A tryptophan set in a loop, with a tyrosine nearby, marked the binding site on the target, 5-formyltetrahydrofolate cyclo-ligase. Variants of a 64-residue minibinder were ranked against this site, each compared with the running best. All structures and binding outcomes here were predictions, unsupported by experimental measurement.

Target sequence: MPAVERRRLARRIGAALDKLLADVAGLVIAAYWPIRGEPDLRPWLESVRARGAHCALPVVVAANAPLEFRSWRPGDRLARGVWNIPVPADGPPVAPQVLIVPVVGFDAGGHRLGYGGGFYDRTLAAATPRPFAIGVGASVAALSSIDPQPHDVPMDAIVTEHGATDFRRRRPTADPTFSMGRKNP

Starting binder sequence: MSPPLKELIDTVKEMLLVLENPNSNDPASKNDVFRPFDAMLTEEQRQLGIRRFRKVLKELLSLV

In silico complex, binder last:
Amino acid sequence: MPAVERRRLARRIGAALDKLLADVAGLVIAAYWPIRGEPDLRPWLESVRARGAHCALPVVVAANAPLEFRSWRPGDRLARGVWNIPVPADGPPVAPQVLIVPVVGFDAGGHRLGYGGGFYDRTLAAATPRPFAIGVGASVAALSSIDPQPHDVPMDAIVTEHGATDFRRRRPTADPTFSMGRKNP
Amino acid sequence: MSPPLKELIDTVKEMLLVLENPNSNDPASKNDVFRPFDAMLTEEQRQLGIRRFRKVLKELLSLV
Repeated sequence: MPAVERRRLARRIGAALDKLLADVAGLVIAAYWPIRGEPDLRPWLESVRARGAHCALPVVVAANAPLEFRSWRPGDRLARGVWNIPVPADGPPVAPQVLIVPVVGFDAGGHRLGYGGGFYDRTLAAATPRPFAIGVGASVAALSSIDPQPHDVPMDAIVTEHGATDFRRRRPTADPTFSMGRKNP
Repeated sequence: MSPPLKELIDTVKEMLLVLENPNSNDPASKNDVFRPFDAMLTEEQRQLGIRRFRKVLKELLSLV
């Protein structure tokens, strides 16, 4: 994909994230270091940091364990992490309130296809309070099914270059009037 | 084929190559991003990944 088109995709995702999140001041927002064709949200992270958010990046600390998140700002010293992904060398551990998750694919239920290690699923299952989990990816990554398993934790929202889908508003949950509404065939 | 779709198909193919060929000496499996990842998977996770990425690749190719 041409670099210009890749940057446009990432900017559109950033704009959709801004619309979804609204006021980010004081929030701890964890994203990811982009690999392969993942949207590069580092300019977006700087923009939310400039608006008073605290940014963090994920660190793999052990196989089959939840992710750790370390505080990070542009210019902070980086070290080589798992998969040769840069991680904050010295940033203290933080608990994110918003978690931006890269997706290889997603389905209509908000289930995410990642790289198979289950790190984000374990992280979300273990977190108290649970962060608002936003899967990000290209709209072409919308799939009929990702073969979800019982241990898969669905995203609270999916954001693409076409906008956000907020699954909390679609799910019959704690709102009794909403739970009367929909039945799947 | 759109550039985002082509890039996603290429990514899925590379993931499948790594998952289906755990031998680190394969030149295609020397992609640093995916090779260390494969080493951390259980066999059950690897087989689930293969199943999922095969299904995904079939669906994405149907869009071409």

In the starting model, binder helix 3 lay against that aromatic pair, Trp83 and Tyr115. Helix 1 met the target's N-terminus, Arg36 and a hydrophobic patch around Val140, while helix 4 followed the target loop from Leu143 to Asp152.

## Mutant 1: F37H

With F37H, predicted binding stayed level. Binder Phe37 had touched target Trp83 and Tyr115, whereas histidine reached only Tyr115, and binder Phe34 lost its contact with that tyrosine. These losses seemed tolerable, and the starting design remained the running best.

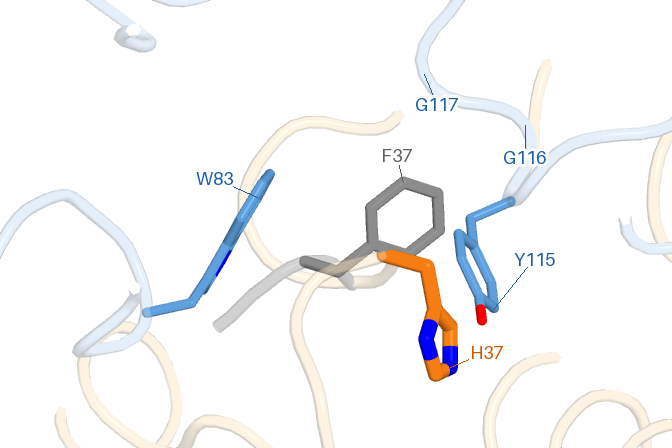
F37H, with the old side chain gray, the new one orange, and target Trp83, Tyr115, Gly116 and Gly117 blue. Throughout, dashed lines are the polar contacts of just the one model drawn; the text goes by what most predictions agree on, which may be fewer bonds.

## Mutant 2: E59Y

E59Y appeared strongly detrimental to predicted binding and was dropped. Glu59, in binder helix 4, had hydrogen-bonded to the backbone and side chain of target Ser144. Tyrosine stayed against target Leu143 but bonded to the Ala142 backbone instead, apparently a poor substitute.

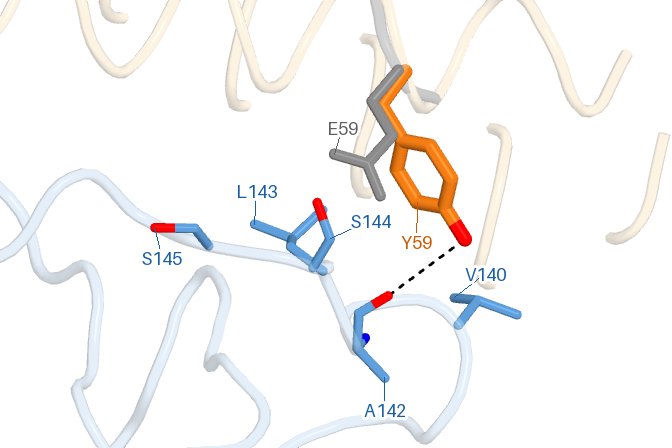
E59Y beside target Ala142, Leu143 and Ser144.

## Mutant 3: V56A

The V56A mutant was predicted to bind better and became the running best. Both residues touched target Leu143, so contacts did not explain the gain. Alanine may have suited binder helix 4 better than valine, whose β-branched side chain fits helices less readily.

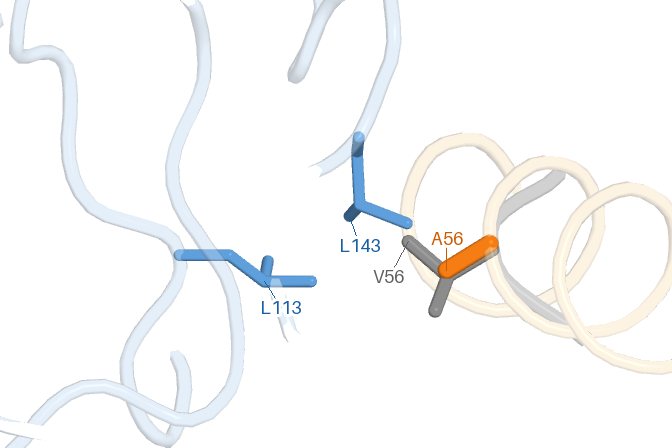
V56A with target Leu113 and Leu143.

## Mutant 4: E59D

For E59D, computed affinity was maintained, and Glu59 stayed. The shorter aspartate gave up packing against target Leu143 and Ser144 but kept both Ser144 hydrogen bonds. Together with E59Y, this suggested that the bonds mattered more than the packing.

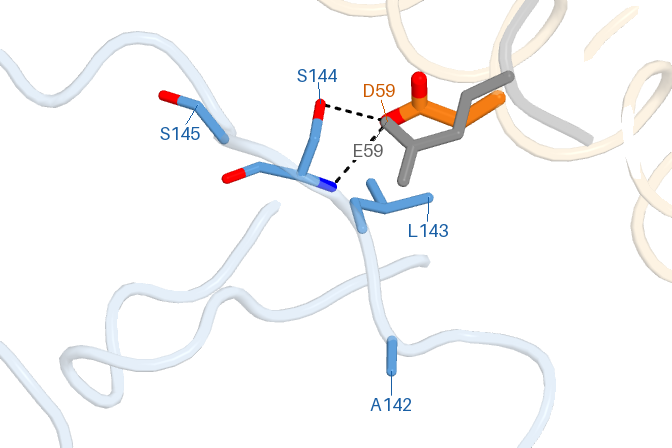
E59D alongside target Leu143, Ser144 and Ser145.

## Mutant 5: P4E/L41F

Under P4E/L41F, modelled binding held steady. In binder helix 1, Glu4 kept proline's contact with target Met1 and added Ala138. Binder loop residue Leu41 had grazed target Gly116 and Gly117, whereas phenylalanine rested against both and Tyr115. Despite the wider contact, neither mutation was kept.

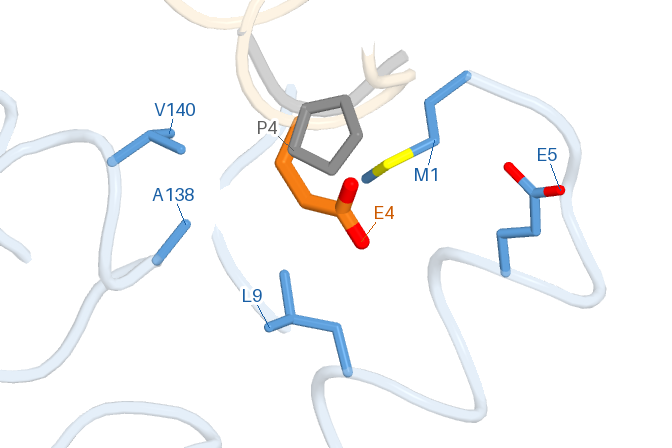
P4E with target Met1, Glu5 and Ala138.

## Mutant 6: D32S/F37I

D32S/F37I appeared beneficial to predicted binding, and both mutations were carried forward. Binder loop position 32 had no stable target contact before or after. Phe37 had touched only target Trp83 in the running best, while Ile37 also reached Tyr115, and binder Met40 gained target Val60. Better hydrophobic fit or removal of a charge could have helped, but the mutations were not tested separately.

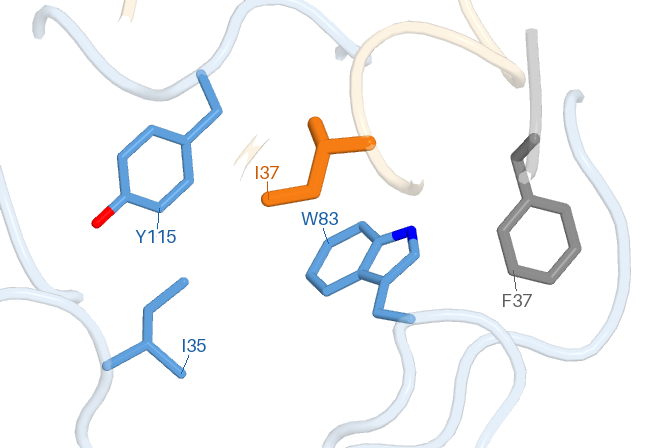
F37I near target Ile35, Trp83 and Tyr115, with the old binder overlaid on the new pose.

## Mutant 7: D38V

The D38V mutant bound better in the predictions and became the running best. Neither residue at this helix 3 position engaged the target steadily, although binder Val33 gained contact with target Ile35. The benefit was possibly indirect, arising from a shift in the neighbouring binder loop.

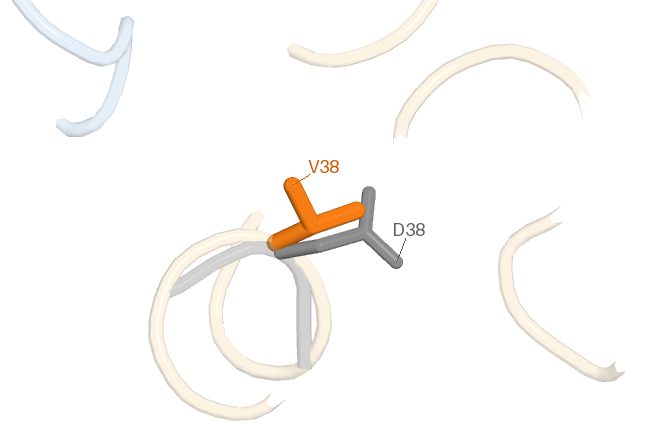
D38V, with no target residue close enough to draw.

## Mutant 8: L61E

After L61E, predicted affinity was essentially unchanged, and leucine was retained. Neither side chain at this helix 4 position made lasting target contact, which may explain why a new charge mattered little.

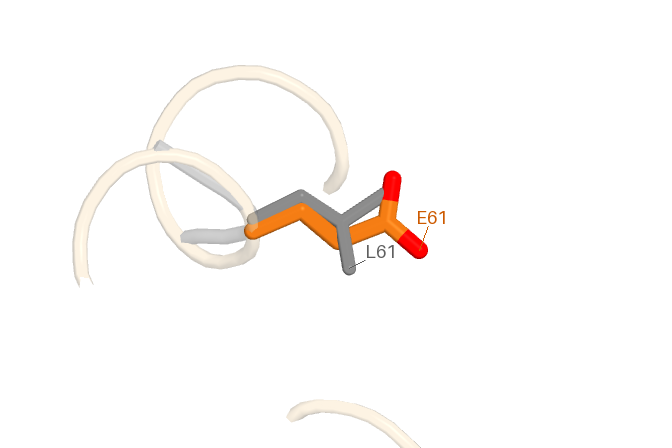
L61E, with no target residue within drawing range.

## Mutant 9: P3L

With P3L, computed binding stayed put. Pro3, in binder helix 1, had touched target Met1 and Glu5, and leucine added Pro2. Binder Glu7 and Gln45 gained polar contacts, while binder Pro4 lost target Met1. The mutation was not adopted.

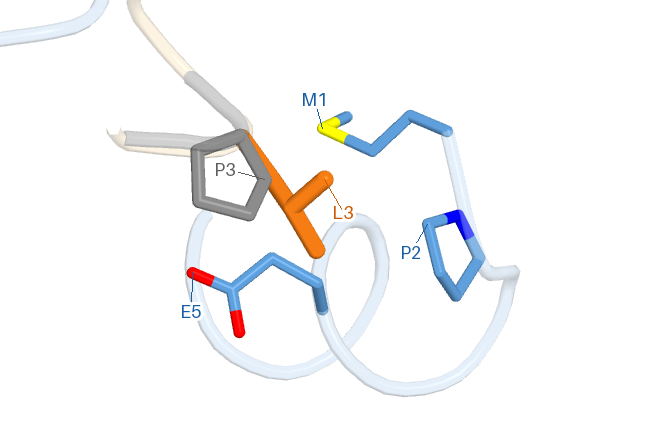
P3L against target Met1, Pro2 and Glu5.

## Mutant 10: P4Y

P4Y appeared inconsequential for predicted binding and was set aside. Where proline had met only target Met1, tyrosine also reached Glu5 and Leu9 and hydrogen-bonded to the Glu5 backbone. Changes nearby may have offset this: binder Glu7 switched its salt bridge from target Arg6 to Arg36, and binder Thr11 lost its bond to Arg36.

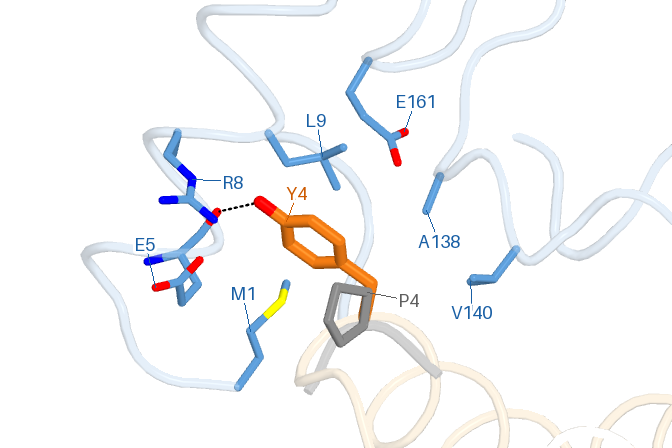
P4Y among target Met1, Glu5 and Leu9.

## Mutant 11: E7D

The E7D mutant was expected to bind about equally, so Glu7 remained in binder helix 1. Though shorter, aspartate preserved the salt bridge to target Arg6 and the contact with Met1, adding a hydrogen bond to the Met1 backbone.

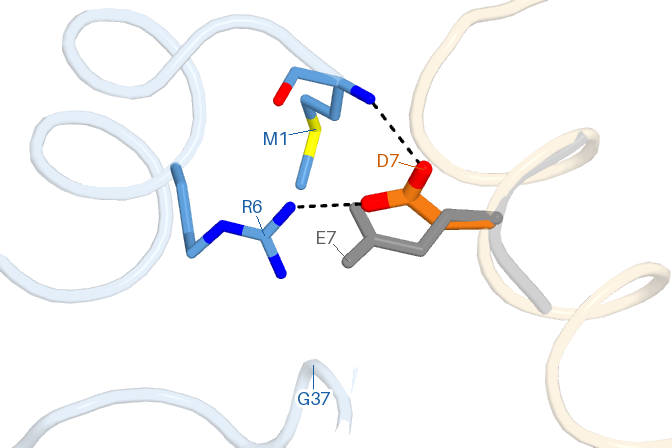
E7D with target Met1, Arg6 and Gly37.

## Mutant 12: P4E

For P4E alone, modelled affinity was maintained, and proline stayed. Glutamate exchanged contact with target Met1 for Ala138 and lay near the like-charged target Glu5. Any repulsion may have been balanced by new contacts from binder Glu7, including a salt bridge to target Arg36.

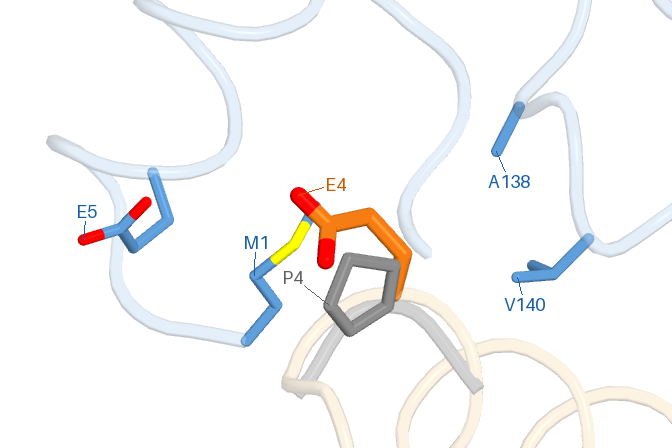
P4E near target Met1, Glu5, Ala138 and Val140.

## Mutant 13: R51K

R51K left predicted binding about where it was and was not kept. Arg51, in binder helix 4, had formed a salt bridge with target Asp147, which lysine only brushed. That ion pair therefore seemed to contribute little.

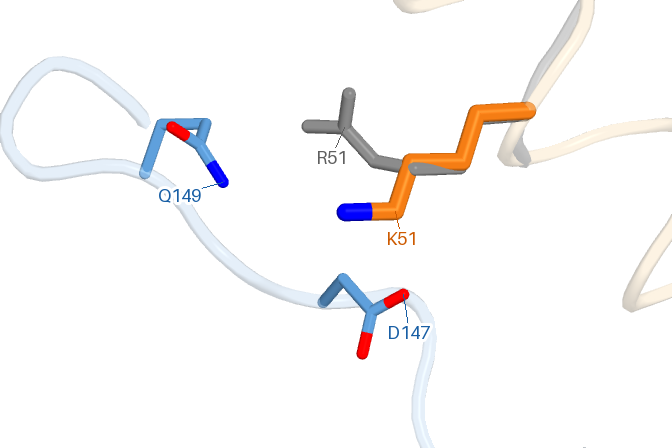
R51K beside target Asp147 and Gln149.

## Mutant 14: D10A

D10A appeared neutral for computed binding, and Asp10 was retained. Both residues at this helix 1 position had only marginal contact with target Arg36, so removing the carboxylate probably sacrificed little attraction.

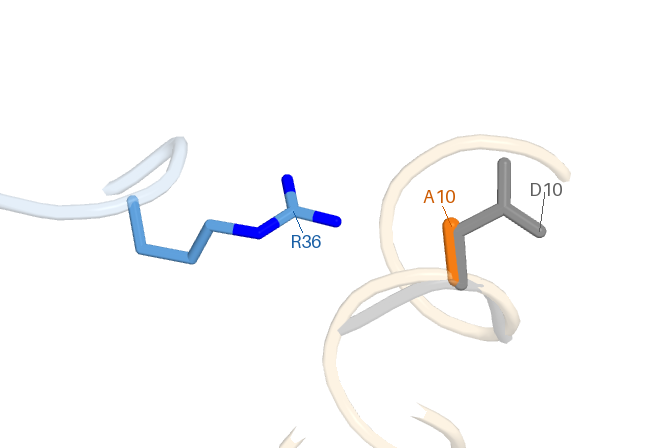
D10A next to target Arg36.

## Mutant 15: K55L

The K55L mutant was predicted to bind about as well as the running best, which stood. From binder helix 4, lysine had skimmed target Ser145, and leucine skimmed Asp147. These polar neighbours presumably offered little to a hydrophobic side chain.

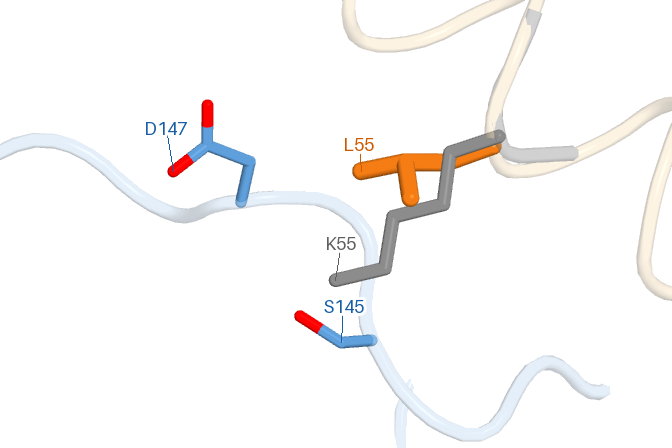
K55L with target Ser145 and Asp147.

## Mutant 16: A56Q

After A56Q, predicted affinity held, and alanine stayed. Ala56 had scarcely reached target Leu113 and Leu143; glutamine pressed against both and hydrogen-bonded to the Val104 backbone, but binder Leu8, Glu59 and Leu60 each lost packing. Tolerance of this larger, helix-friendly residue suggested that valine's drawback had been branching rather than size.

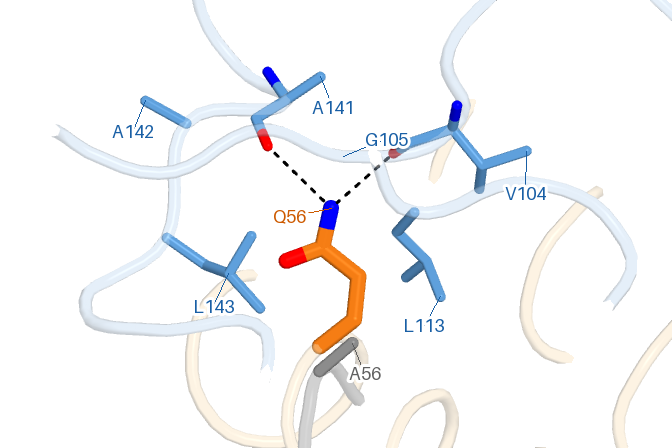
A56Q among target Val104, Leu113 and Leu143.

## Mutant 17: E7N

With E7N, modelled binding hardly moved, and the mutation was not adopted. Neutral asparagine kept contact with target Met1 but lost the Arg6 salt bridge, suggesting that the charge was dispensable. Binder Asp10 gained a backbone hydrogen bond with target Arg36 as binder Thr11 lost its own bond there.

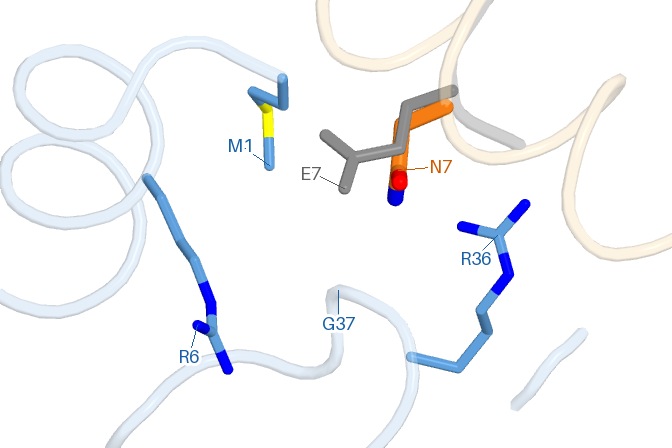
E7N near target Met1, Arg6 and Arg36.

## The overall best design

The best design carried D32S/F37I/D38V/V56A. It was predicted to bind far better than the start, with a confidently modelled interface.

Final binder sequence: MSPPLKELIDTVKEMLLVLENPNSNDPASKNSVFRPIVAMLTEEQRQLGIRRFRKALKELLSLV

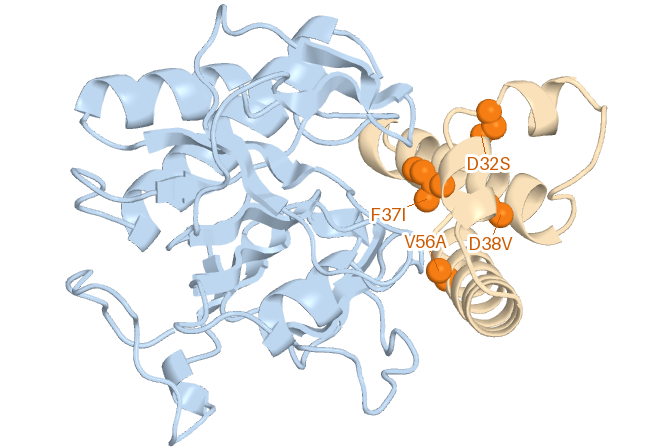
The final complex, with the target pale blue, the binder pale orange and side chains differing from the start as orange spheres.

## What the predictions favored

The favored interface combined hydrophobic packing with polar anchors. Binder Met15, Phe34, Pro36, Ile37 and Met40 covered target Trp83 and Tyr115, while binder Leu8, Phe53 and Leu60 covered target Val104, Leu113, Val140 and Leu143. Binder Arg52 paired with target Asp152 and bonded to the Ile146 and Asp147 backbones, and binder Thr11 and Glu14 held target Arg36. Of these positions only 37 was varied, so the others' importance was inferred from structure alone.

Within the binder, the predictions favored alanine or glutamine over valine at 56, valine over aspartate at 38, and isoleucine at 37 together with serine at 32. Extra contacts from positions 3, 4 and 41 brought no evident gain, and the salt bridges from 7 and 51 each seemed expendable. At 59 they favored glutamate or aspartate, able to hydrogen-bond to target Ser144; the clearest thing to avoid was a bulky aromatic replacement that gave up those bonds.